# Design review: a minibinder for a rose ribonuclease H-like protein

The target is a putative ribonuclease H-like domain-containing protein from Rosa chinensis.

Target sequence: MLCLNVDGAYVPSLQQGGIGGVLHNEKGEFIVGFAYRVPNVSSAYHTELLDIKSGLEIIQALGITNVALMSDCLEAVKAVTADDQDFSPLGTIVEEIKGLLGELHSIGIHHAYRTANHVAHRLAGFGFDSNIHMEWFFQAPEYGLDALQYDLII

Starting binder sequence: ESERIRQFNFKDPETGLTLIMTLSDDGVKFYLQDKDGEIEELEPEDEAVKEIRSYVAKFKNGSSSEDLQELLRKLKKKFREFFKKIYRLLKKR

The two are predicted to dock like this:
């Protein structure tokens, strides 16, 4: 069972956010990470939905199965696992996520406490602060993503 | 709008050295990070690197999942071979 942790950061004054995610195996070994800024978000909930969607899209692109997606946003977890169609203002995004879940096999979405999401949280902050769309493969950077990314980008 | 960077990290647990490859609008770049965290840009002229550059140059945003999986598989294999060569060259310094 692989674990995908996602976390979003919302900045109300700018109506923008950062999203981040990390996929690791049962031993906690890093496989893939992503971080980037999302414009035009209305809430932390909206930001977390986009984060979940991005995480599922990466899983789909990599052909990965048997994943537990972990989010610390209980509202988002409840919305995307609900049986009935979501007619709320963000229901279109919710239904897109449900569509992705229907195309993917052996994917579960679960609520996680914030203390279990530290790497994803740091990635979301990095995505917002740097305004660079980053994807990492095979191993995470050693000392936080902003320091390594800053030194490598000229 | 924002710059998109894909970064591939290959750490050797025996030496603590990490080979880093980045894909961006500026092309493909290679770096070596030592065990103390200091980073140096590399300009490798190895045949394996030429193959990696050629393969990656055809890779584009919006590629299918099969294209990305194939790229990742080839990179992992070629980088292990390349990394062994780079490590031996650095050991002689």
């Amino acid at each position: 069972m692989l674990c995908l942790n996602v976390d979003g950061a919302y900045v109300p004054s700018l109506q923008q956010g950062g999203i981040g995610g990390v996929l690791h195996n049962e031993k906690g070994e890093f496989i893939v990470g992503f971080a980037y800024r999302v414009p035009n978000v209305s809430s932390a909930y909206h930001t977390e939905l986009l984060d979940i969607k991005s995480g599922l899209e990466i899983i789909q692109a990599l052909g990965i199965t048997n994943v537990a997606l972990m989010s610390d946003c209980l509202e988002a977890v409840k919305a995307v696992t609900a049986d009935d169609q979501d007619f709320s203002p963000l229901g279109t995004i919710v239904e897109e996520i449900k569509g992705l879940l229907g195309e993917l096999h052996s994917i579960g979405i679960h609520h996680a406490y914030r203390t279990a999401n530290h790497v994803a949280h740091r990635l979301a902050g990095f995505g917002f602060d740097s305004n660079i769309h980053m994807e990492w493969f095979f191993q995470a950077p050693e000392y936080g993503l902003d320091a390594l990314q800053y030194d490598l980008i000229i | 709008e924002s710059e998109r960077i894909r970064q591939f990290n290959f750490k050797d647990p025996e030496t603590g050295l990490t080979l880093i490859m980045t894909l961006s609008d500026d092309g493909v770049k290679f770096y070596l990070q030592d065990k103390d965290g200091e980073i140096e840009e590399l300009e490798p002229e190895d045949e394996a690197v030429k193959e990696i550059r050629s393969y990656v140059a055809k890779f584009k945003n919006g590629s299918s999942s099969e294209d990305l999986q194939e790229l990742l598989r080839k990179l992992k294999k070629k980088f292990r071979e390349f990394f062994k060569k780079i490590y031996r060259l650095l050991k002689k310094r």

None of these binders has been made or assayed, so every structure and outcome is a prediction.

Candidate 1. The starting binder, the parent for now, changes R to L at position 4 and K to L at position 35. Computed binding goes down. R4, in the binder's first strand, packs against target H133 and forms a salt bridge with target E135, which leucine cannot do. K35, in a loop, has no lasting contact. The candidate has no reliable pose, so blaming the lost bridge is an inference.

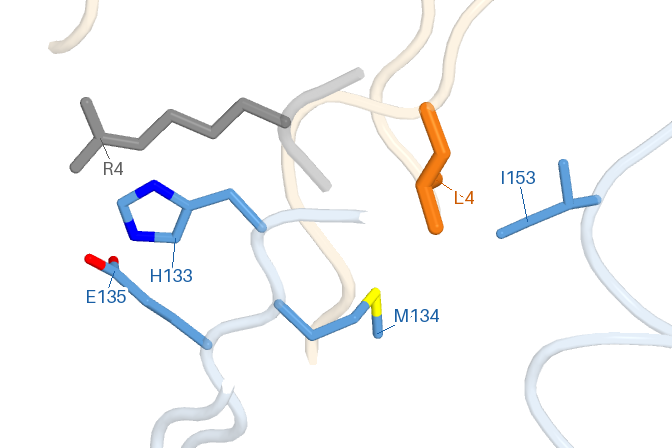
R to L at position 4, overlaid on the parent's pose near target H133 and E135, with the old side chain gray, the new one orange and target residues blue. Only one of the repeated predictions is pictured each time, with dashes for its possible hydrogen bonds; the text follows the consensus of the predictions, so the two can differ.

Candidate 2. With I to V at position 5 and L to N at position 68, the modelled interface deteriorates. The parent's I5 rests on target I132 and M134 while its backbone pairs with target H133 and E135. L68, in the second helix, meets target L62. Valine is shorter and asparagine polar, so either could weaken nonpolar packing, but the new pose is too uncertain to tell.

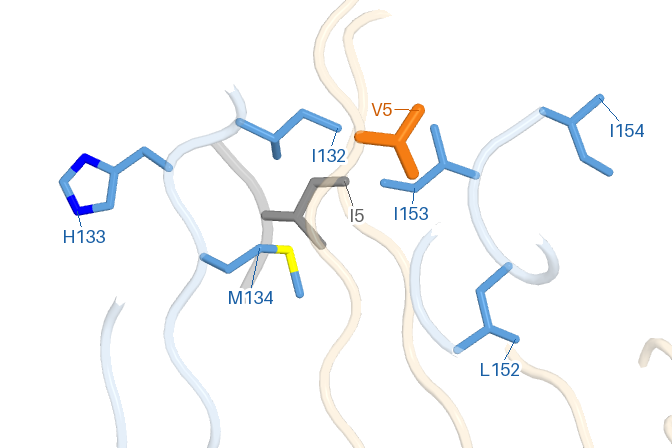
I to V at position 5, overlaid on the parent's pose beside target I132 and M134.

Candidate 3. The changes are E to H at position 3 and F to V at position 8, and the modelled interaction gets weaker. E3 bonds to target H133 through its backbone, which histidine could also do. F8 lies against target F137 and F138, and valine would cover less of those rings. That is the likelier cause, though no dependable pose emerges.

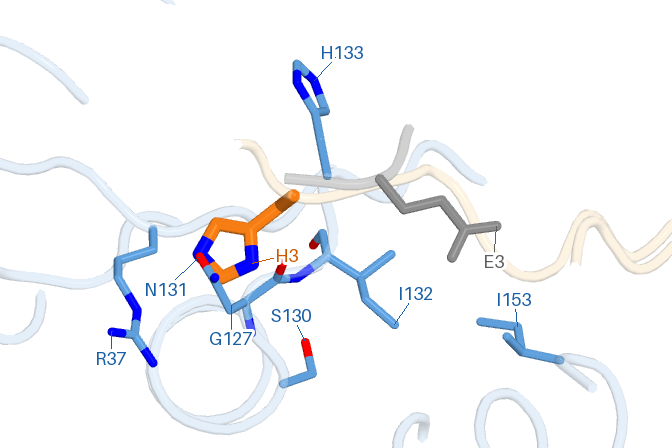
E to H at position 3, overlaid on the parent's pose near target N131, I132 and H133.

Candidate 4. Changing R to S at position 4 and E to I at position 41 lowers computed binding. Serine is too short and uncharged to replace the salt bridge to target E135, while E41, in the fourth strand, has no steady contact to lose. The binder's placement is uncertain, but suspicion again falls on losing R4.

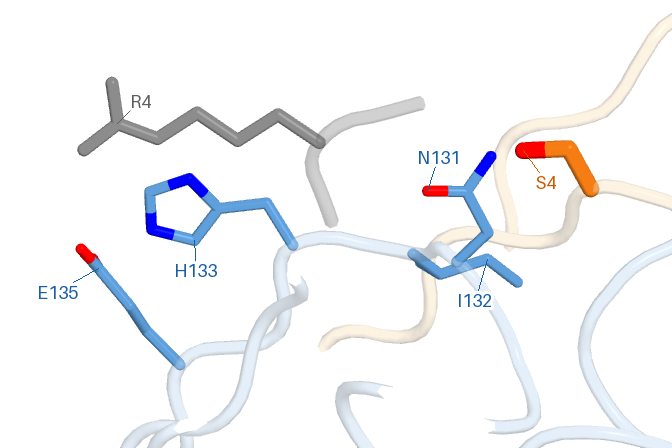
R to S at position 4, overlaid on the parent's pose near target H133 and E135.

Candidate 5. Here Y goes to R at position 31 and I to V at position 39. Computed binding stays about level, and the parent is kept. These positions, in the third and fourth strands, make no steady target contact before or after, although the pose shifts.

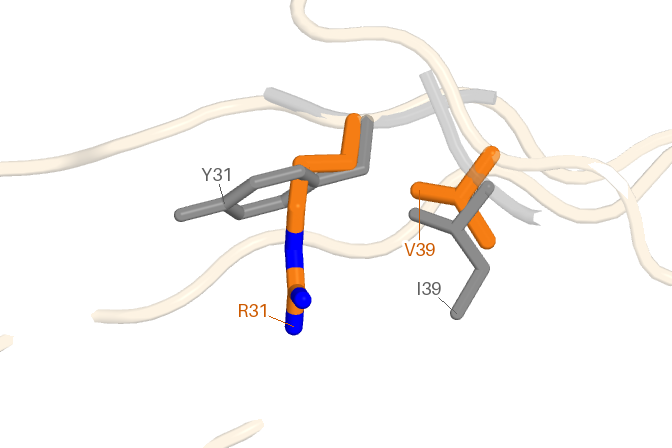
Y to R at position 31 and I to V at position 39, with the parent overlaid on the new pose and no target residue close enough to draw.

Candidate 6. After E to I at position 3 and R to L at position 6, the modelled interface deteriorates. The parent's R6 packs against target E135 and F137 and forms its own salt bridge to E135. Leucine removes that charge, plausibly a greater cost than altering the backbone-bonded position 3. No trustworthy pose is available to check this.

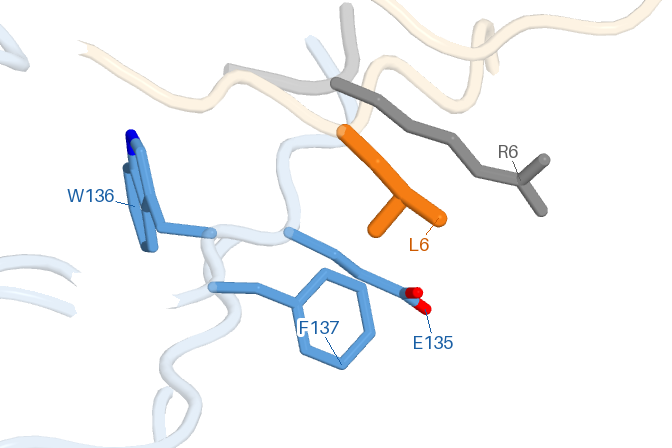
R to L at position 6, near target E135, W136 and F137.

Candidate 7. This candidate carries F to H at position 10 and L to K at position 72. The modelled interaction gets weaker, and the pose is unresolved. In the parent, F10 packs on target F138 and L72 on target F137. Both replacements are more polar, which probably suits this aromatic patch poorly.

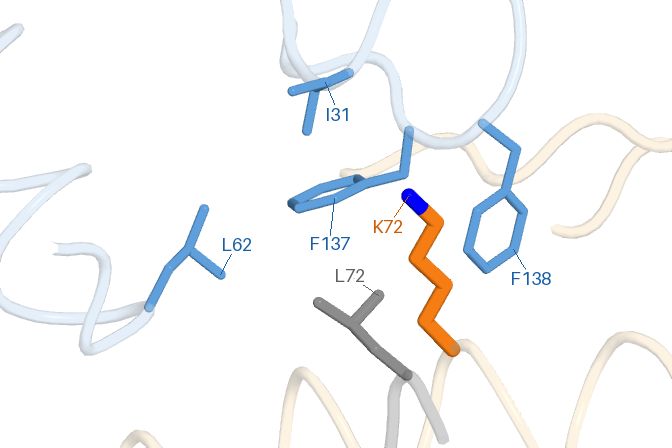
L to K at position 72, near target L62, F137 and F138.

Candidate 8. Computed binding, with I to M at position 5 and K to E at position 11, goes down. Flexible methionine may fit target I132 and M134 less well than branched, strand-favoring isoleucine. K11 only brushes target Q139, but reversing its charge could also matter with target E142 close by in sequence. Without a reliable pose, both remain possibilities.

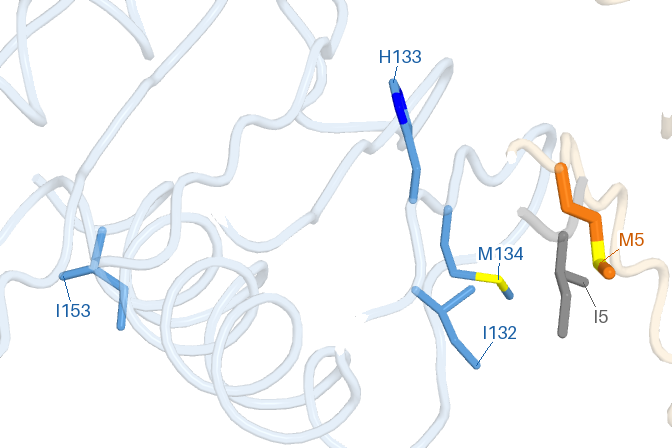
I to M at position 5, beside target I132, M134 and I153.

Candidate 9. The binder takes T to L at position 22 and Q to L at position 33. The modelled interface improves greatly, and this becomes the parent. In the third strand, L33 packs against target E142, where Q33 had no steady contact. Position 22, in the second strand, stays off the target. Elsewhere, binder L75 and F79 settle on target F138 and Q7 gains a hydrogen bond to target W136, while S2 and E3 lose their contacts with target N131 and H133. The leucines may help seat the binder's sheet and helix together, but their contributions cannot be separated.

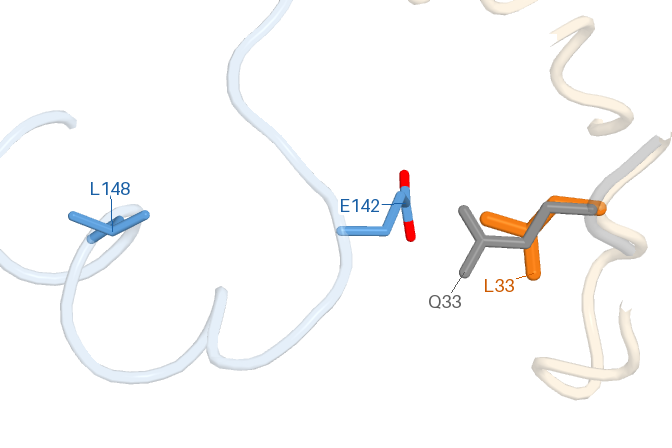
Q to L at position 33, near target E142 and L148.

Candidate 10. With D to N at position 36 and L to I at position 75, computed binding falls sharply. Loop position 36 has no steady contact in either form, but I75 loses the hold L75 has on target F138. The pose shifts, and binder N9, L72 and F79 lose packing on target Q139, F137 and F138, respectively. Isoleucine branches closer to the backbone and may fit this helix site badly.

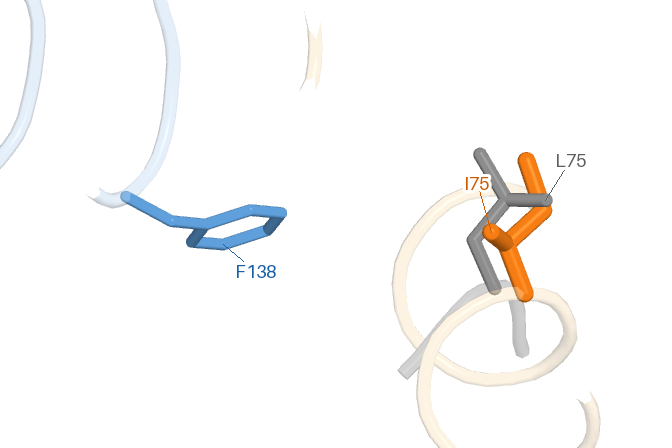
L to I at position 75, beside target F138.

Candidate 11. Next come F to Y at position 10 and L to R at position 68. The modelled interaction gets stronger, making this the new parent. Y10 only grazes target Q139, as F10 does in candidate 9, and R68 trades packing on target L62 for a light touch on target A61 and L62. The gains lie elsewhere: binder F59 packs on target F137, S65 packs on target L62, and Q69 hydrogen-bonds to the L62 backbone. Binder Q7 and N9 lose hydrogen bonds to target W136 and Q139, and L72 leaves target F138. The changed residues' own contacts do not explain the improvement.

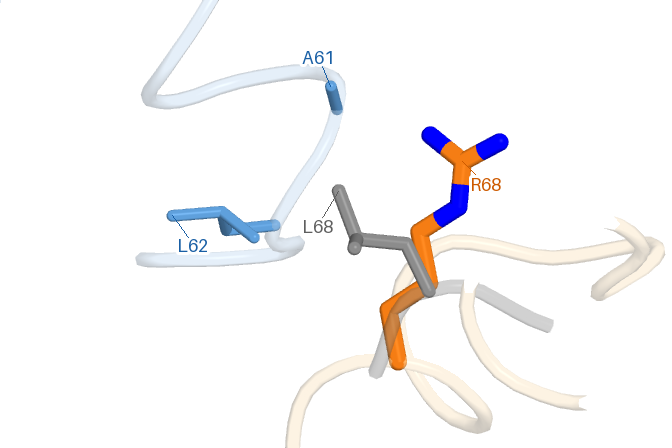
L to R at position 68, beside target A61 and L62.

Candidate 12. The changes are R to D at position 4 and S to T at position 65. The modelled interface deteriorates badly, leaving no credible pose. Aspartate replaces the salt-bridge partner of target E135 with a like charge, which probably repels it. Threonine also adds a branch where S65, in the second helix, meets target L62, and may contribute.

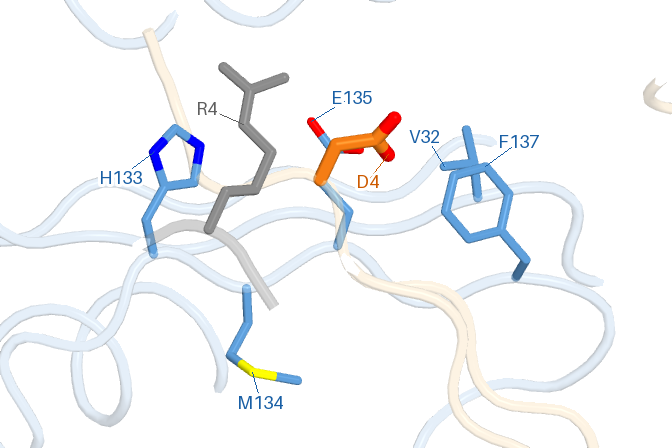
R to D at position 4, overlaid on the parent's pose near target H133 and E135.

Candidate 13. Pairing D to N at position 36 with K to E at position 77 leaves computed binding essentially unchanged, and the parent stays. Neither position holds a contact with the target before or after. The tolerance of N36 here points to I75 as the problem in candidate 10, although the parents differ.

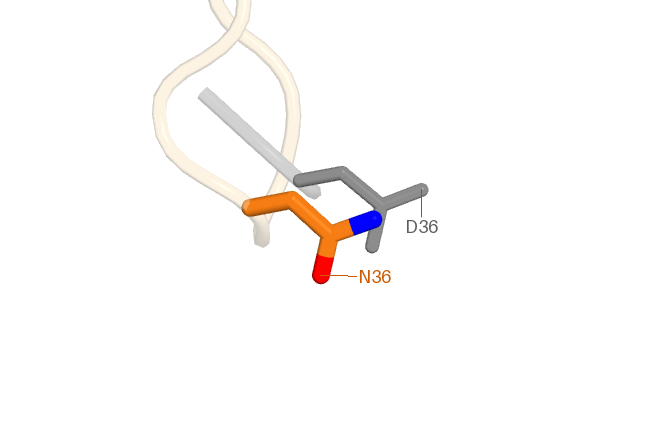
D to N at position 36, with no target residue close enough to draw.

Candidate 14. With L to Y at position 72 and L to I at position 75, the modelled interaction gets much weaker. The parent's leucines pack on target F137 and F138, respectively. Tyrosine may crowd the first site, and isoleucine is already suspect at the second. The pose is unreliable, and Y72 cannot be judged separately.

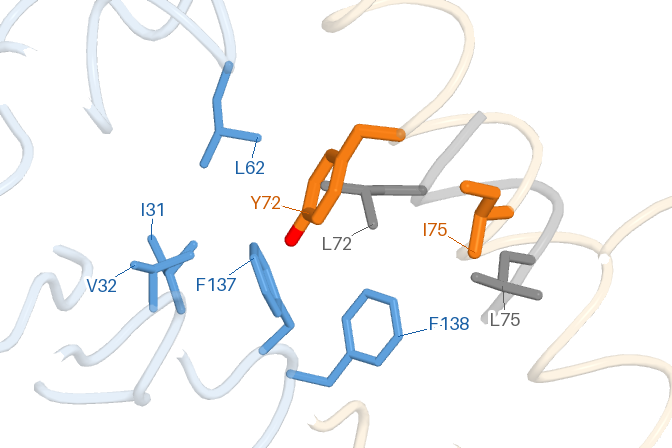
L to Y at position 72 and L to I at position 75, near target F137 and F138.

Candidate 15. The binder changes I to A at position 39 and E to R at position 41. The modelled interface holds about steady, so neither change is kept. I39 packs on target L148 in this parent, whereas A39 only skims target A147. Position 41 remains out of contact. Binder Y31 gains packing and a hydrogen bond with target D151, perhaps offsetting both the smaller side chain and the loss of binder S65's contact with target L62.

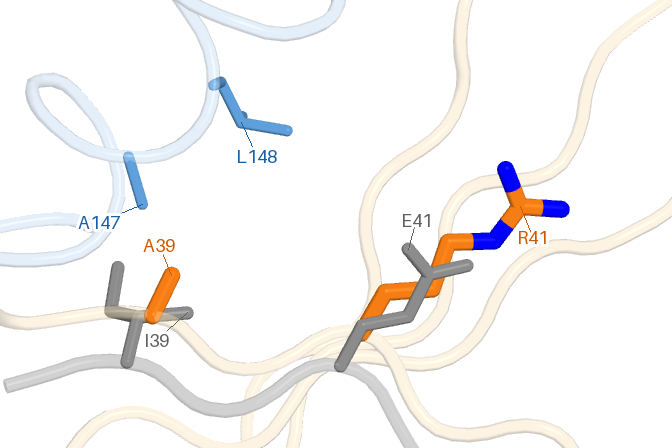
I to A at position 39 and E to R at position 41, with target A147 and L148.

Candidate 16. Changing Q to L at position 7 and Q to R at position 69 brings computed binding down. L7 keeps the backbone pairing and the packing on target W136, and adds target M134, but loses Q7's packing and hydrogen bond with target Q149. R69 still bonds to the backbone of target G63 but lets go of target L62. Binder R68 gains a bond to the target A61 backbone, while F59 leaves target F137. Both glutamines appear to supply polar contacts that their replacements do not match.

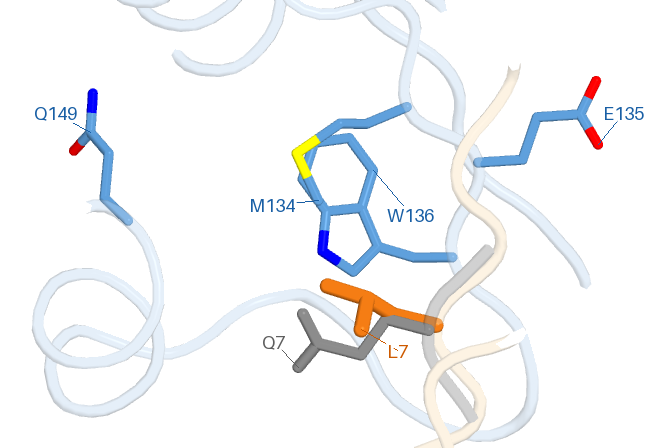
Q to L at position 7, near target M134, W136 and Q149.

Candidate 17. This one has I to Q at position 5 and K to T at position 11. The modelled interaction gets far weaker. Q5 preserves the backbone pairing and still meets target I132 and M134, but loses target I153 and puts an amide among nonpolar groups. T11 keeps the backbone bond to target Q139 and adds another hydrogen bond to it, yet gives up K11's salt bridge with target E142. Binder Q69 also stops packing on target L62. Either change could account for the drop.

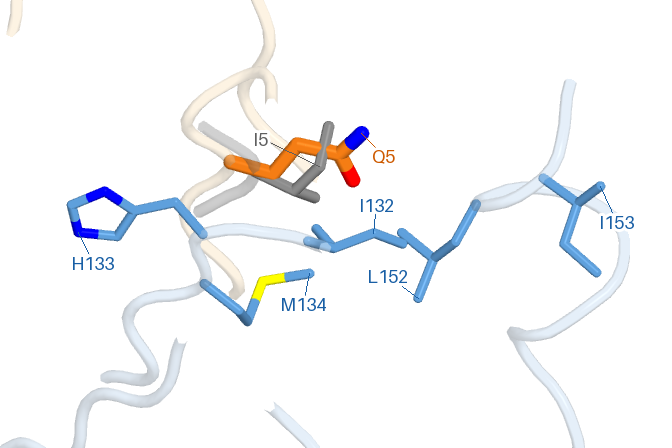
I to Q at position 5, beside target I132, M134 and I153.

Candidate 18. With R to L at position 4 and R to F at position 6, computed binding drops steeply and no convincing pose remains. Both arginines form salt bridges with target E135 in the parent. Phenylalanine could in principle pack on target F137, as R6 does, but neither new residue can pair with the acid, which probably explains the loss.

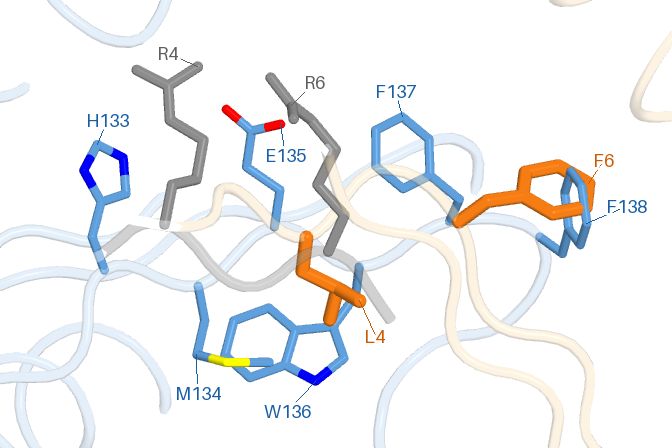
R to L at position 4 and R to F at position 6, overlaid on the parent's pose along target H133 to F138.

The best design overall is candidate 11, with a confidently modelled interface and far stronger predicted binding than the start. It carries F to Y at position 10, T to L at position 22, Q to L at position 33 and L to R at position 68.

Final binder sequence: ESERIRQFNYKDPETGLTLIMLLSDDGVKFYLLDKDGEIEELEPEDEAVKEIRSYVAKFKNGSSSEDRQELLRKLKKKFREFFKKIYRLLKKR

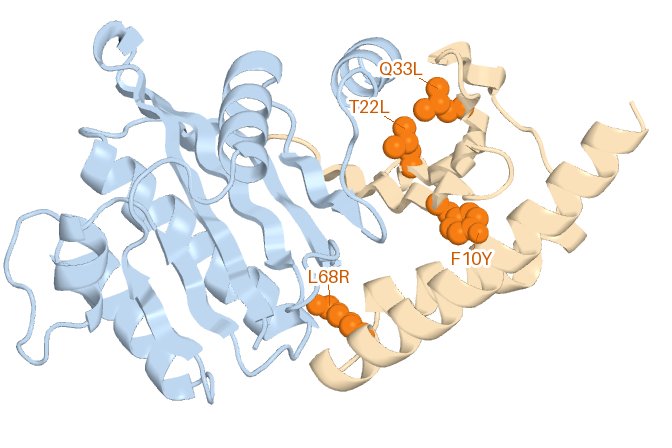
The final complex, with the target pale blue, the binder pale orange and the side chains that differ from the start as orange spheres.

The predictions favor a binder strand that pairs its backbone, through positions 5, 7 and 9, with target H133, E135 and F137. Along that strand they favor arginines at 4 and 6 for target E135, isoleucine at 5 for target I132, M134 and I153, glutamine at 7 for target Q149, and lysine at 11 for target E142.

They also favor nonpolar cover for target F137 and F138, supplied by binder F8, F59, L72, L75 and F79, with K76 alongside. Binder S65 and Q69 meet target L62, the glutamine bonding to its backbone. Binder Y31, L33 and I39 rest on target L152, L145 and L148, though position 39 appears tolerant. L22, Y10 and R68 are worth keeping for the gains they accompany, despite having little or no direct contact.

The changes to avoid, on these predictions, are neutral or acidic residues at 4 and 6, valine, methionine or glutamine at 5, a small side chain at 8, lysine or tyrosine at 72, and isoleucine at 75. Every candidate combines two changes, so these preferences remain inferences, best supported where different pairings agree, as at positions 4, 5, 6 and 75.